# Designing a minibinder for MOB kinase activator 3B-like

The target was MOB kinase activator 3B-like from Bilateria, possibly a single domain of the protein.

Target sequence: MWQMAAKVRGVPFPRNFLQICKKILCRLFRVFVHVYIHHFDRVIVMGAEAHVNTCYKHFYYFVTEMNLIDRKELEPLKEMTSRMCH

Starting binder sequence: DDDEEIARELGEAAYGAAERAAENPPPNSEEYLVVIAAMAVFLARFSSKEVRPIVKEILEEIGEAFRESNPSPDVEEAFEALEELYEESVESD

Folding the sequences together gives this model.
């Protein structure tokens, strides 16, 4: 069984899980970039603007607090992130 | 529309999961992968053609991780539901 509930054991994620998470989170960031740059008018039409922004804020705070994504990878949305997150 | 309602429901679920992950110690590894999958499937609703390969890669990697572990039935069920929602969005395009 995979390194399980961190809350049960009070331990950080195992090393191989962190590598898996980092790769997946970089891909998720690329999805955010694509939606914000190319499809945000569709987000507005569908009334999902607040939800997308909230998801991105939580994603950003999580990856930066846990040091899961290289800062260079976050550059495409740097200006937007600064306005949203200070 | 039905698409707008589904997107709103997915957004509320993704928002709730992300909020829990940000406010508390990181969830167990299984639950966090489900949070990632929920965000990816939610975002796929806004661009199906350019985003699909990336979201598919995310779902495939999470599925491989689950095959190497024995996730709880609740985690497995949640991930399967997200895969179904993704497949429905692909079919409706």
């Amino acid at each position: 069984m995979w390194q399980m509930a961190a809350k049960v054991r009070g331990v950080p994620f195992p090393r191989n899980f962190l590598q898996i998470c980092k790769k997946i989170l970089c891909r998720l960031f690329r999805v955010f970039v694509h939606v914000y740059i190319h499809h945000f008018d569709r987000v507005i039409v569908m009334g999902a603007e607040a939800h997308v922004n909230t998801c991105y804020k939580h994603f950003y705070y999580f990856v930066t607090e846990m040091n899961l994504i290289d800062r260079k990878e976050l550059e495409p949305l740097k200006e937007m992130t600064s306005r949203m997150c200070h | 529309d039905d698409d707008e309602e589904i997107a709103r429901e997915l957004g509320e679920a993704a928002y709730g999961a992300a909020e829990r992950a940000a406010e508390n110690p990181p969830p167990n590894s299984e639950e966090y992968l489900v949070v990632i999958a929920a965000m990816a499937v939610f975002l796929a609703r806004f661009s199906s053609k350019e985003v699909r390969p990336i979201v598919k890669e995310i779902l495939e990697e999470i599925g491989e991780a689950f095959r190497e572990s024995n996730p709880s039935p609740d985690v497995e069920e949640a991930f399967e539901a997200l895969e179904e929602l993704y497949e429905e969005s692909v079919e409706s395009d």

All structures and binding outcomes here were computed from models of the complex, not measured.

## Contacts along the three helices

The first candidate put tyrosine in place of the binder's Ser29, on helix 2, and histidine in place of Val51, on helix 3. The serine had rested against the target's Phe13 and Phe17, and the valine against its Val31 and His34. The pair was expected to reduce affinity, so the starting design remained the baseline. No reliable binding arrangement emerged, perhaps because both rings needed more room than these sites offered.

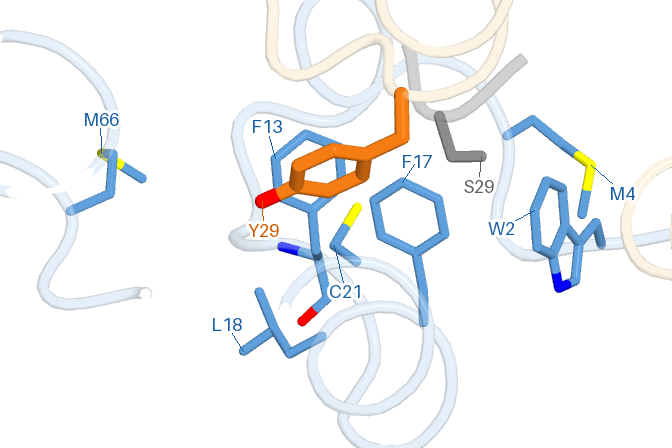
Tyrosine (orange) in place of Ser29 (gray), overlaid on the baseline pose near the target's Phe13 and Phe17, with target residues in blue. Only one of the repeated predictions is pictured each time, with dashes for its possible hydrogen bonds; the description keeps to bonds found in a majority of the models.

Next came leucine in place of Ala40 on binder helix 2, which had grazed the target's Leu28, and aspartate in place of Ser69 on helix 3, which had no consistent target partner. By the model, this candidate was much less likely to bind. It could not be placed with confidence, and the sparse original contacts did not explain why.

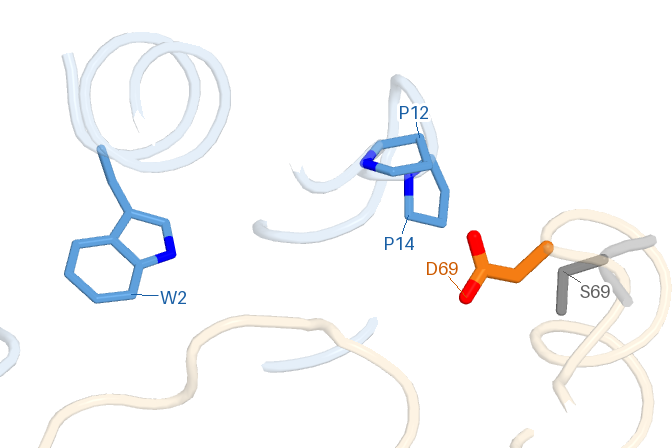
Aspartate in place of Ser69, with the target's Trp2, Pro12 and Pro14.

Another candidate combined aspartate in place of the binder's Glu12, histidine in place of loop residue Pro27, and glycine in place of Glu50. Glu12, on helix 1, had met the target's His51, and Glu50, on helix 3, its His34; the proline had no regular contact. Predicted affinity fell, and the mutations were dropped. The binding geometry was uncertain, but shortening both glutamates may have cost their histidine contacts, and glycine tends to loosen helices.

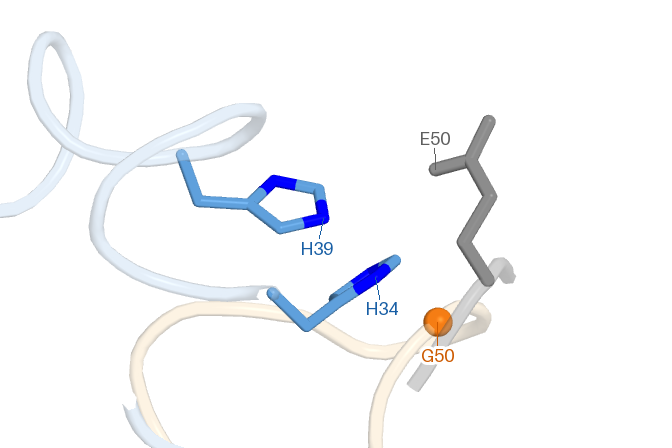
Glycine in place of Glu50, with the target's His34 and His39.

Histidine in place of Tyr32 on binder helix 2 was paired with valine in place of Ala65 on helix 3. The tyrosine had lain against the target's Leu25 and Phe62, while the alanine had no steady partner. These mutations were expected to enhance affinity, and both entered the baseline. His32 kept target Phe62 and exchanged Leu25 for Trp2, Val65 reached target Ile20, and the binder's Phe46 gained a backbone hydrogen bond to target His39. The valine's added nonpolar surface or the smaller ring's fit among aromatics could have been responsible.

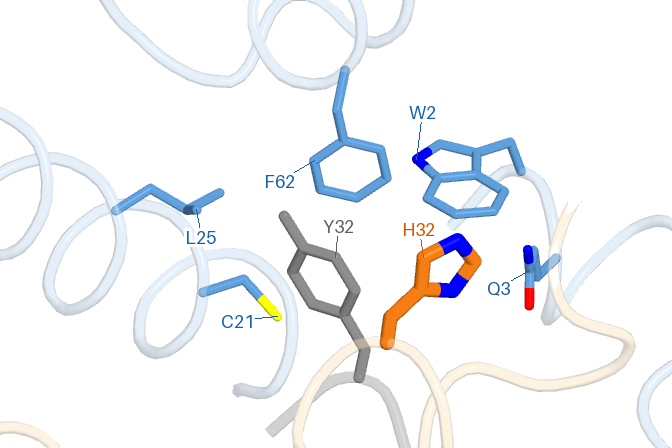
Histidine in place of Tyr32, with the target's Trp2, Leu25 and Phe62.

## Helix 1 and the target's His51 to His58

The following candidate carried leucine in place of Tyr15 and isoleucine in place of Ala18 on binder helix 1, plus histidine in place of Arg45 on helix 2. Tyr15 had touched the target's His51 and Thr54, Ala18 its His58, and Arg45 had made a backbone hydrogen bond with its Arg42. The model rated the candidate far more likely to bind, and all three mutations were carried forward. Leu15 retained the tyrosine's partners, Ile18 reached target Cys55 as well as His58, and His45 only skimmed target Arg42 and Met46. Aliphatic side chains plausibly fitted this helical face better, and removing an arginine near Arg42 may have eased repulsion, but no contribution was isolated.

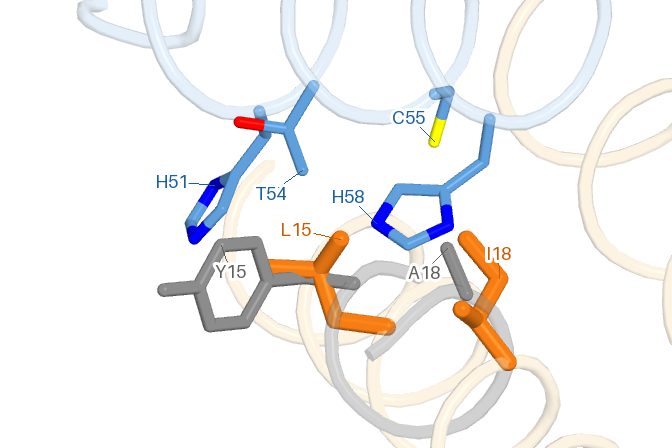
Leucine in place of Tyr15 and isoleucine in place of Ala18, with the target's His51, Thr54, Cys55 and His58.

## Helix 3 and the target's Arg27

On binder helix 3, aspartate in place of Glu57 accompanied lysine in place of Ile62. The glutamate had formed a salt bridge with the target's Arg27, and the isoleucine had brushed its Ile24. A large reduction in affinity was expected, and the baseline stood. With no dependable model of the complex, the cause was open: aspartate may have fallen short of the arginine, or lysine may have brought charge into a nonpolar setting.

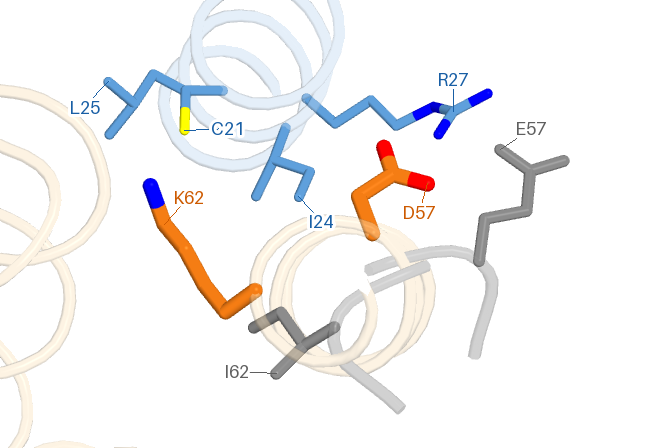
Aspartate in place of Glu57 and lysine in place of Ile62, overlaid on the baseline pose near the target's Ile24 and Arg27.

## The ends of helix 1

Arginine in place of the binder's Glu4 was tried with glutamate in place of Ala22. Glu4 had leaned on the target's Met46, whereas Ala22 had no lasting contact. The combination was expected to enhance affinity and became the baseline. Arg4 preserved the Met46 contact and added a hydrogen bond to the backbone of target Val45, while Glu22 made only slight contact with target His58. Arginine can donate hydrogen bonds to a backbone carbonyl, which glutamate ordinarily cannot, making it the more plausible contributor.

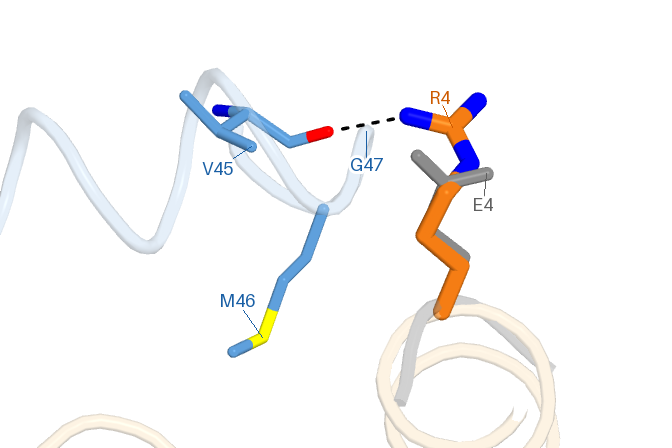
Arginine in place of Glu4, with the target's Val45, Met46 and Gly47.

## The target's Ile20 to His39

One candidate had alanine in place of Ser47, in the binder loop after helix 2, and valine in place of Ile62. The serine had lightly touched the target's His34, Val35, His39 and Arg42, and the isoleucine its Ile24. Predicted affinity hardly moved, so neither mutation was kept. Ala47 settled against target His39 and Val62 still grazed Ile24, while binder Phe46 lost its backbone hydrogen bond to His39. Both positions apparently tolerated modest trimming.

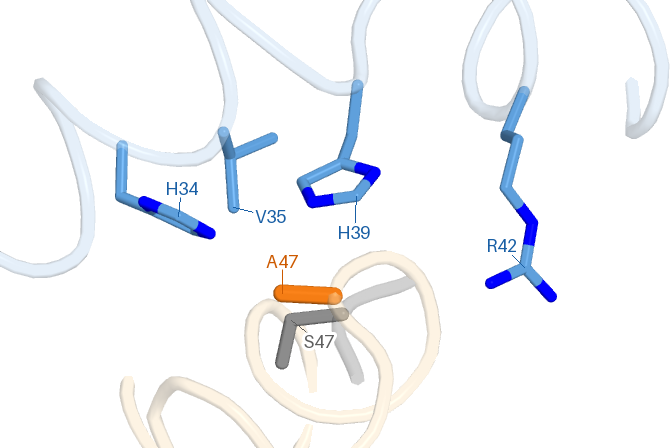
Alanine in place of Ser47, with the target's His34, Val35, His39 and Arg42.

Aspartate in place of Glu50 and glutamate in place of Ile54 then altered binder helix 3. Glu50 had hydrogen-bonded to the target's His34, and Ile54 had lain against its Arg27 and Val31. By the model, binding was about as likely as before, and the baseline was retained. Asp50 hydrogen-bonded to both His34 and His39, and Glu54 formed salt bridges with target Arg27 and Arg30. However, the Val31 contact and binder Glu57's bridge to Arg27 disappeared, so gains and losses probably canceled.

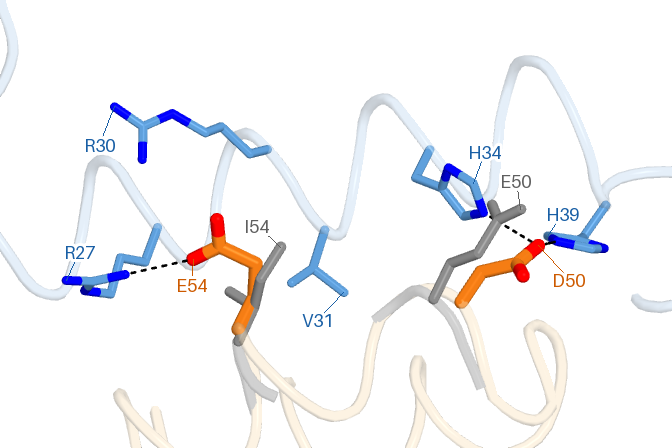
Glutamate in place of Ile54 and aspartate in place of Glu50, with the target's Arg27, Arg30, Val31, His34 and His39.

Arginine was introduced in place of both Ile36, on binder helix 2, and Glu61, on helix 3. Ile36 had nestled among the target's Ile24, Leu25 and Leu28; Glu61 had touched its Ile20 and Ile24 and formed a salt bridge with Lys23. This candidate was much less likely to bind, by the model, and was set aside. Its placement was unreliable. Burying a charge in the hydrophobic patch and reversing the charge opposite Lys23 were both credible causes.

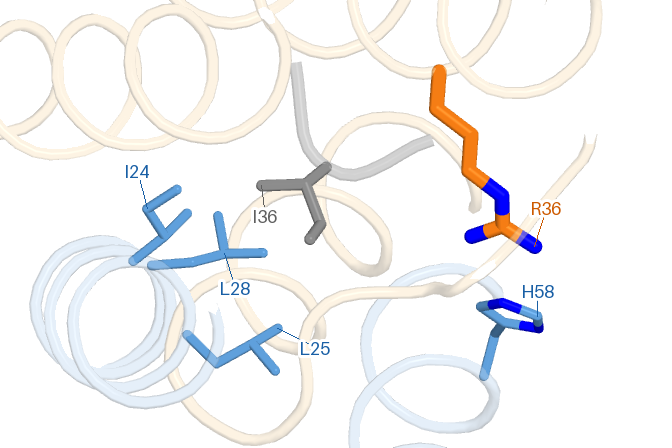
Arginine in place of Ile36, overlaid on the baseline pose beside the target's Ile24, Leu25 and Leu28.

Valine in place of Leu43 on binder helix 2 came with alanines in place of Glu68 and Ser69 on helix 3. The leucine had contacted the target's Val31, Phe32, Val35 and Val52, while Glu68 had met its Pro14 and Ser69 its Phe13. Affinity was expected to stay roughly level, and the baseline did not change. Val43 lost only Val52, Ala69 kept Phe13, and Ala68 just reached target Pro12. Enough nonpolar contact seemed to survive with the smaller side chains.

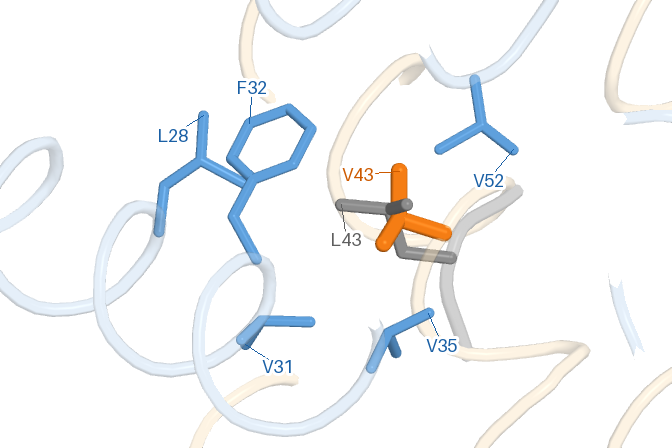
Valine in place of Leu43, with the target's Val31, Phe32, Val35 and Val52.

Serine in place of Leu15 on binder helix 1 was combined with tryptophan in place of Ile58 on helix 3. Leu15 had covered the target's His51 and Thr54, and Ile58 its Arg27 and Leu28. The mutations were expected to reduce affinity sharply and were discarded. Ser15 held no steady contact, and Trp58 lay against target Ile24 and Arg27 but left Leu28. The binder's Ile36, Leu43 and Ile54 also lost contacts, suggesting that the bulky ring disturbed its neighbors while serine left a gap.

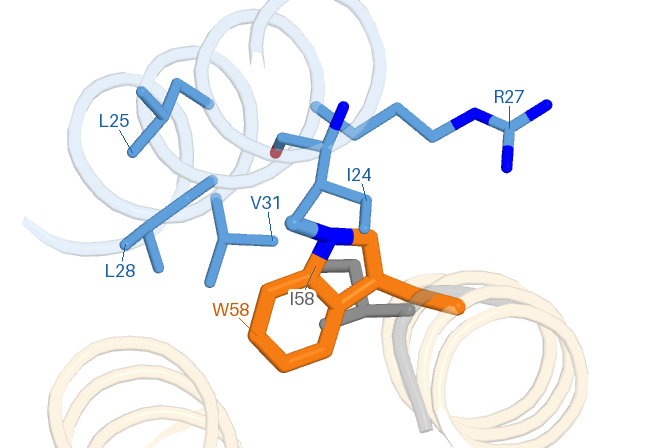
Tryptophan in place of Ile58, with the target's Ile24, Arg27 and Leu28.

## The Met46 pocket and the interface edges

Leucine in place of Phe46, at the end of binder helix 2, was joined by aspartate in place of Glu61 and valine in place of Ile62. Phe46 had sat among the target's Val43, Met46, Ala48 and Val52, with backbone hydrogen bonds to His39 and Arg42. Glu61 had engaged target Ile20, Lys23 and Ile24, and Ile62 had grazed Ile24. Predicted affinity dropped steeply, leaving the baseline in place. Leu46 lost Val52 and the hydrogen bonds, while Asp61 bridged to target Lys23 and Arg27 but gave up Ile20. Val62 still grazed Ile24 and had been tolerated earlier, so suspicion fell on an underfilled pocket or the shorter acid.

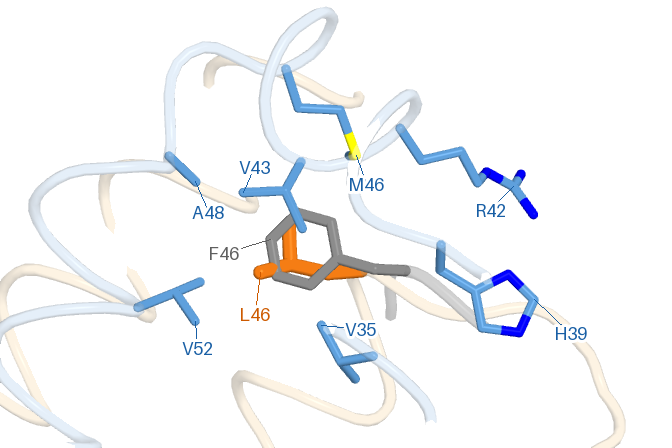
Leucine in place of Phe46, with the target's His39, Arg42, Val43, Met46, Ala48 and Val52.

Three binder loop positions changed next, with glycine in place of Pro27, alanine in place of Ser47 and glycine in place of Asn70. Pro27 had touched the target's Ala5, Ser47 had skirted the region around its His39, and Asn70 had no consistent partner. The model found binding neither more nor less likely, and none was adopted. The glycines made only glancing contacts, and Ala47 again met His39 as binder Phe46 lost its hydrogen bond there. These loop side chains probably contributed little.

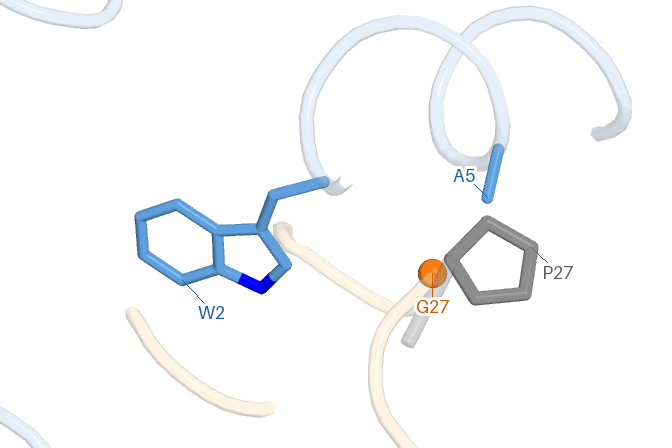
Glycine in place of Pro27, with the target's Trp2 and Ala5.

Tyrosine in place of the binder's Phe46 was tested with glutamine in place of Glu12 and aspartate in place of Glu61. Phe46 had filled the pocket by the target's Met46, Glu12 had hydrogen-bonded to its His51, and Glu61 had paired with its Lys23. The candidate was far less likely to bind, by the model, and was not kept. No trustworthy arrangement was found. Tyrosine's hydroxyl may have suited the nonpolar pocket poorly, although the other mutations could not be excluded.

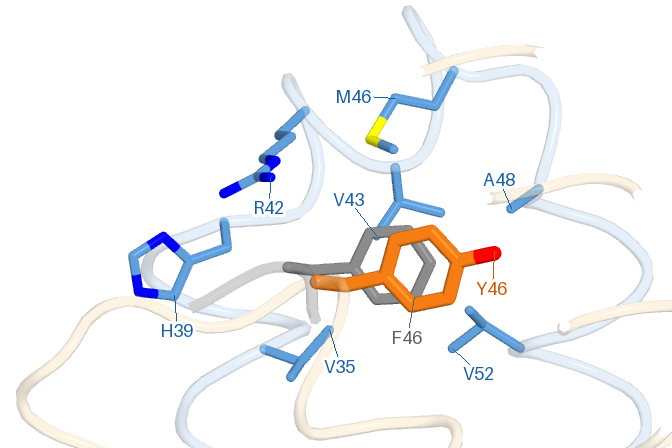
Tyrosine in place of Phe46, with the target's Val35, Val43, Met46, Ala48 and Val52.

Lysine in place of Arg4 on binder helix 1 appeared alongside valine in place of Glu30 on helix 2. Arg4 had touched the target's Met46 and hydrogen-bonded to its Val45 backbone, while Glu30 had brushed its Phe13. This pair was expected to reduce affinity, and the baseline held. Lys4 kept Met46 but lost the hydrogen bond, suggesting that positive charge alone was insufficient. Val30 only grazed target Phe17, and neighboring Ser29 lost target Trp2 and Phe13, which may also have mattered.

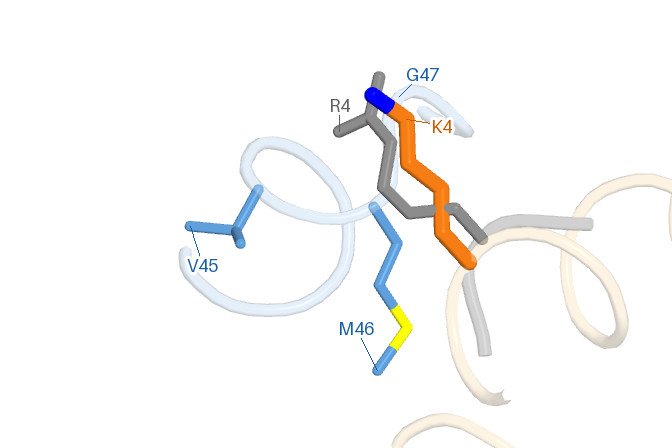
Lysine in place of Arg4, with the target's Val45, Met46 and Gly47.

Glutamine in place of the binder's Phe46 was combined with two loop mutations, tryptophan in place of Asn28 and tyrosine in place of Ser48. Phe46 had occupied its pocket, whereas Asn28 had lightly touched the target's Trp2, and Ser48 its His34 and His39. A large loss of affinity was predicted, and the candidate was dropped. Trp28 spread over target Phe13, Phe17, Cys21, Phe62 and Leu68, and Tyr48 met target His39 and Arg42, but Gln46 retained only Val43. The added aromatic contacts apparently could not offset a polar residue in the pocket, or were themselves disruptive.

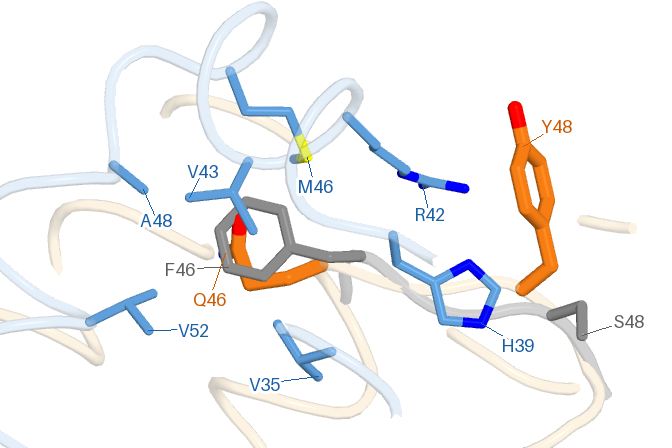
Glutamine in place of Phe46 and tyrosine in place of Ser48, with the target's His39, Arg42, Val43 and Met46.

Aspartate in place of the binder's Glu30 was paired with isoleucine in place of Val55 on helix 3. Glu30 had grazed the target's Phe13, and Val55 had rested on its Val31. Expected affinity was essentially unchanged, as was the baseline. Asp30 had no steady contact, and Ile55 kept Val31 without finding another partner, so its extra carbon seemed to add little.

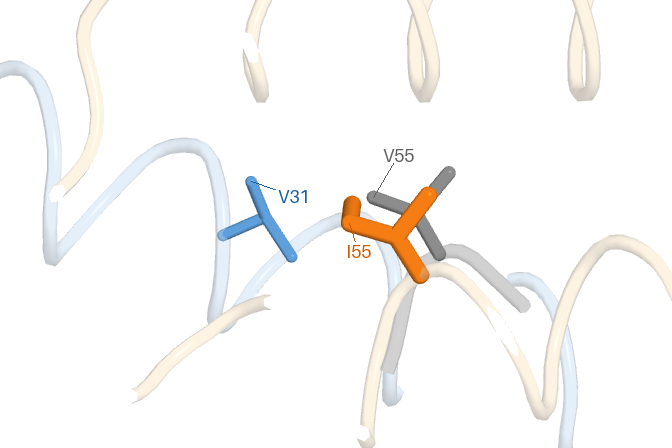
Isoleucine in place of Val55, with the target's Val31.

## The resulting interface

The best design was the baseline carrying Arg4, Leu15, Ile18, Glu22, His32, His45 and Val65. Its interface was modelled with confidence, and it was predicted to be far more likely to bind than the starting design.

Final binder sequence: DDDREIARELGEAALGAIERAEENPPPNSEEHLVVIAAMAVFLAHFSSKEVRPIVKEILEEIGEVFRESNPSPDVEEAFEALEELYEESVESD

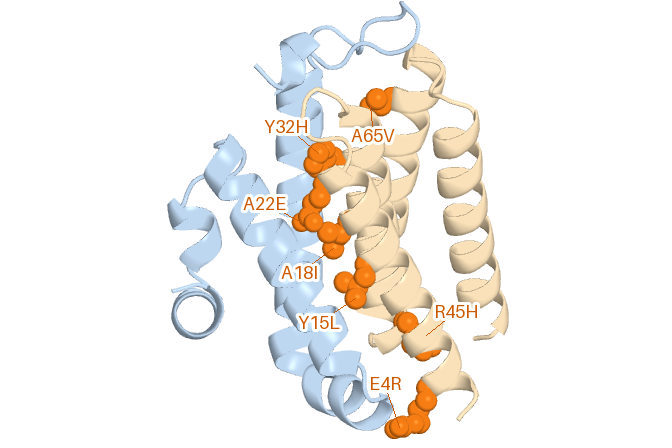
The whole final complex, with the target in pale blue, the binder in pale orange and side chains that differ from the start as orange spheres.

The predictions favored a hydrophobic center on binder helix 2, with Ile36, Met39, Phe42, Leu43 and Phe46 covering the target's Leu25, Leu28, Phe32, Val35 and Val52. Phenylalanine looked best at position 46: every candidate replacing it fared much worse, although each carried other mutations.

On binder helix 1, they favored arginine at position 4 for the target's Val45 backbone, and aliphatic residues at 15 and 18 for the face from its His51 to His58. Binder His32 suited the target's Trp2 and Phe62, and Val65 its Phe13 and Phe17. Helix 3 did well with medium-sized nonpolar residues at 55 and 58 and with acids facing the target's Lys23, Arg27 and His34, though extra salt bridges brought no predicted gain at the cost of existing contacts.

Binder positions 27, 43, 47 and 68 to 70 tolerated smaller side chains. With the caveat that mutations were always tested in groups, the predictions argued against positive charge at 36, 61 or 62, added bulk at 29, 40, 51 or 58, a small polar residue at 15, and anything smaller or more polar than phenylalanine at 46.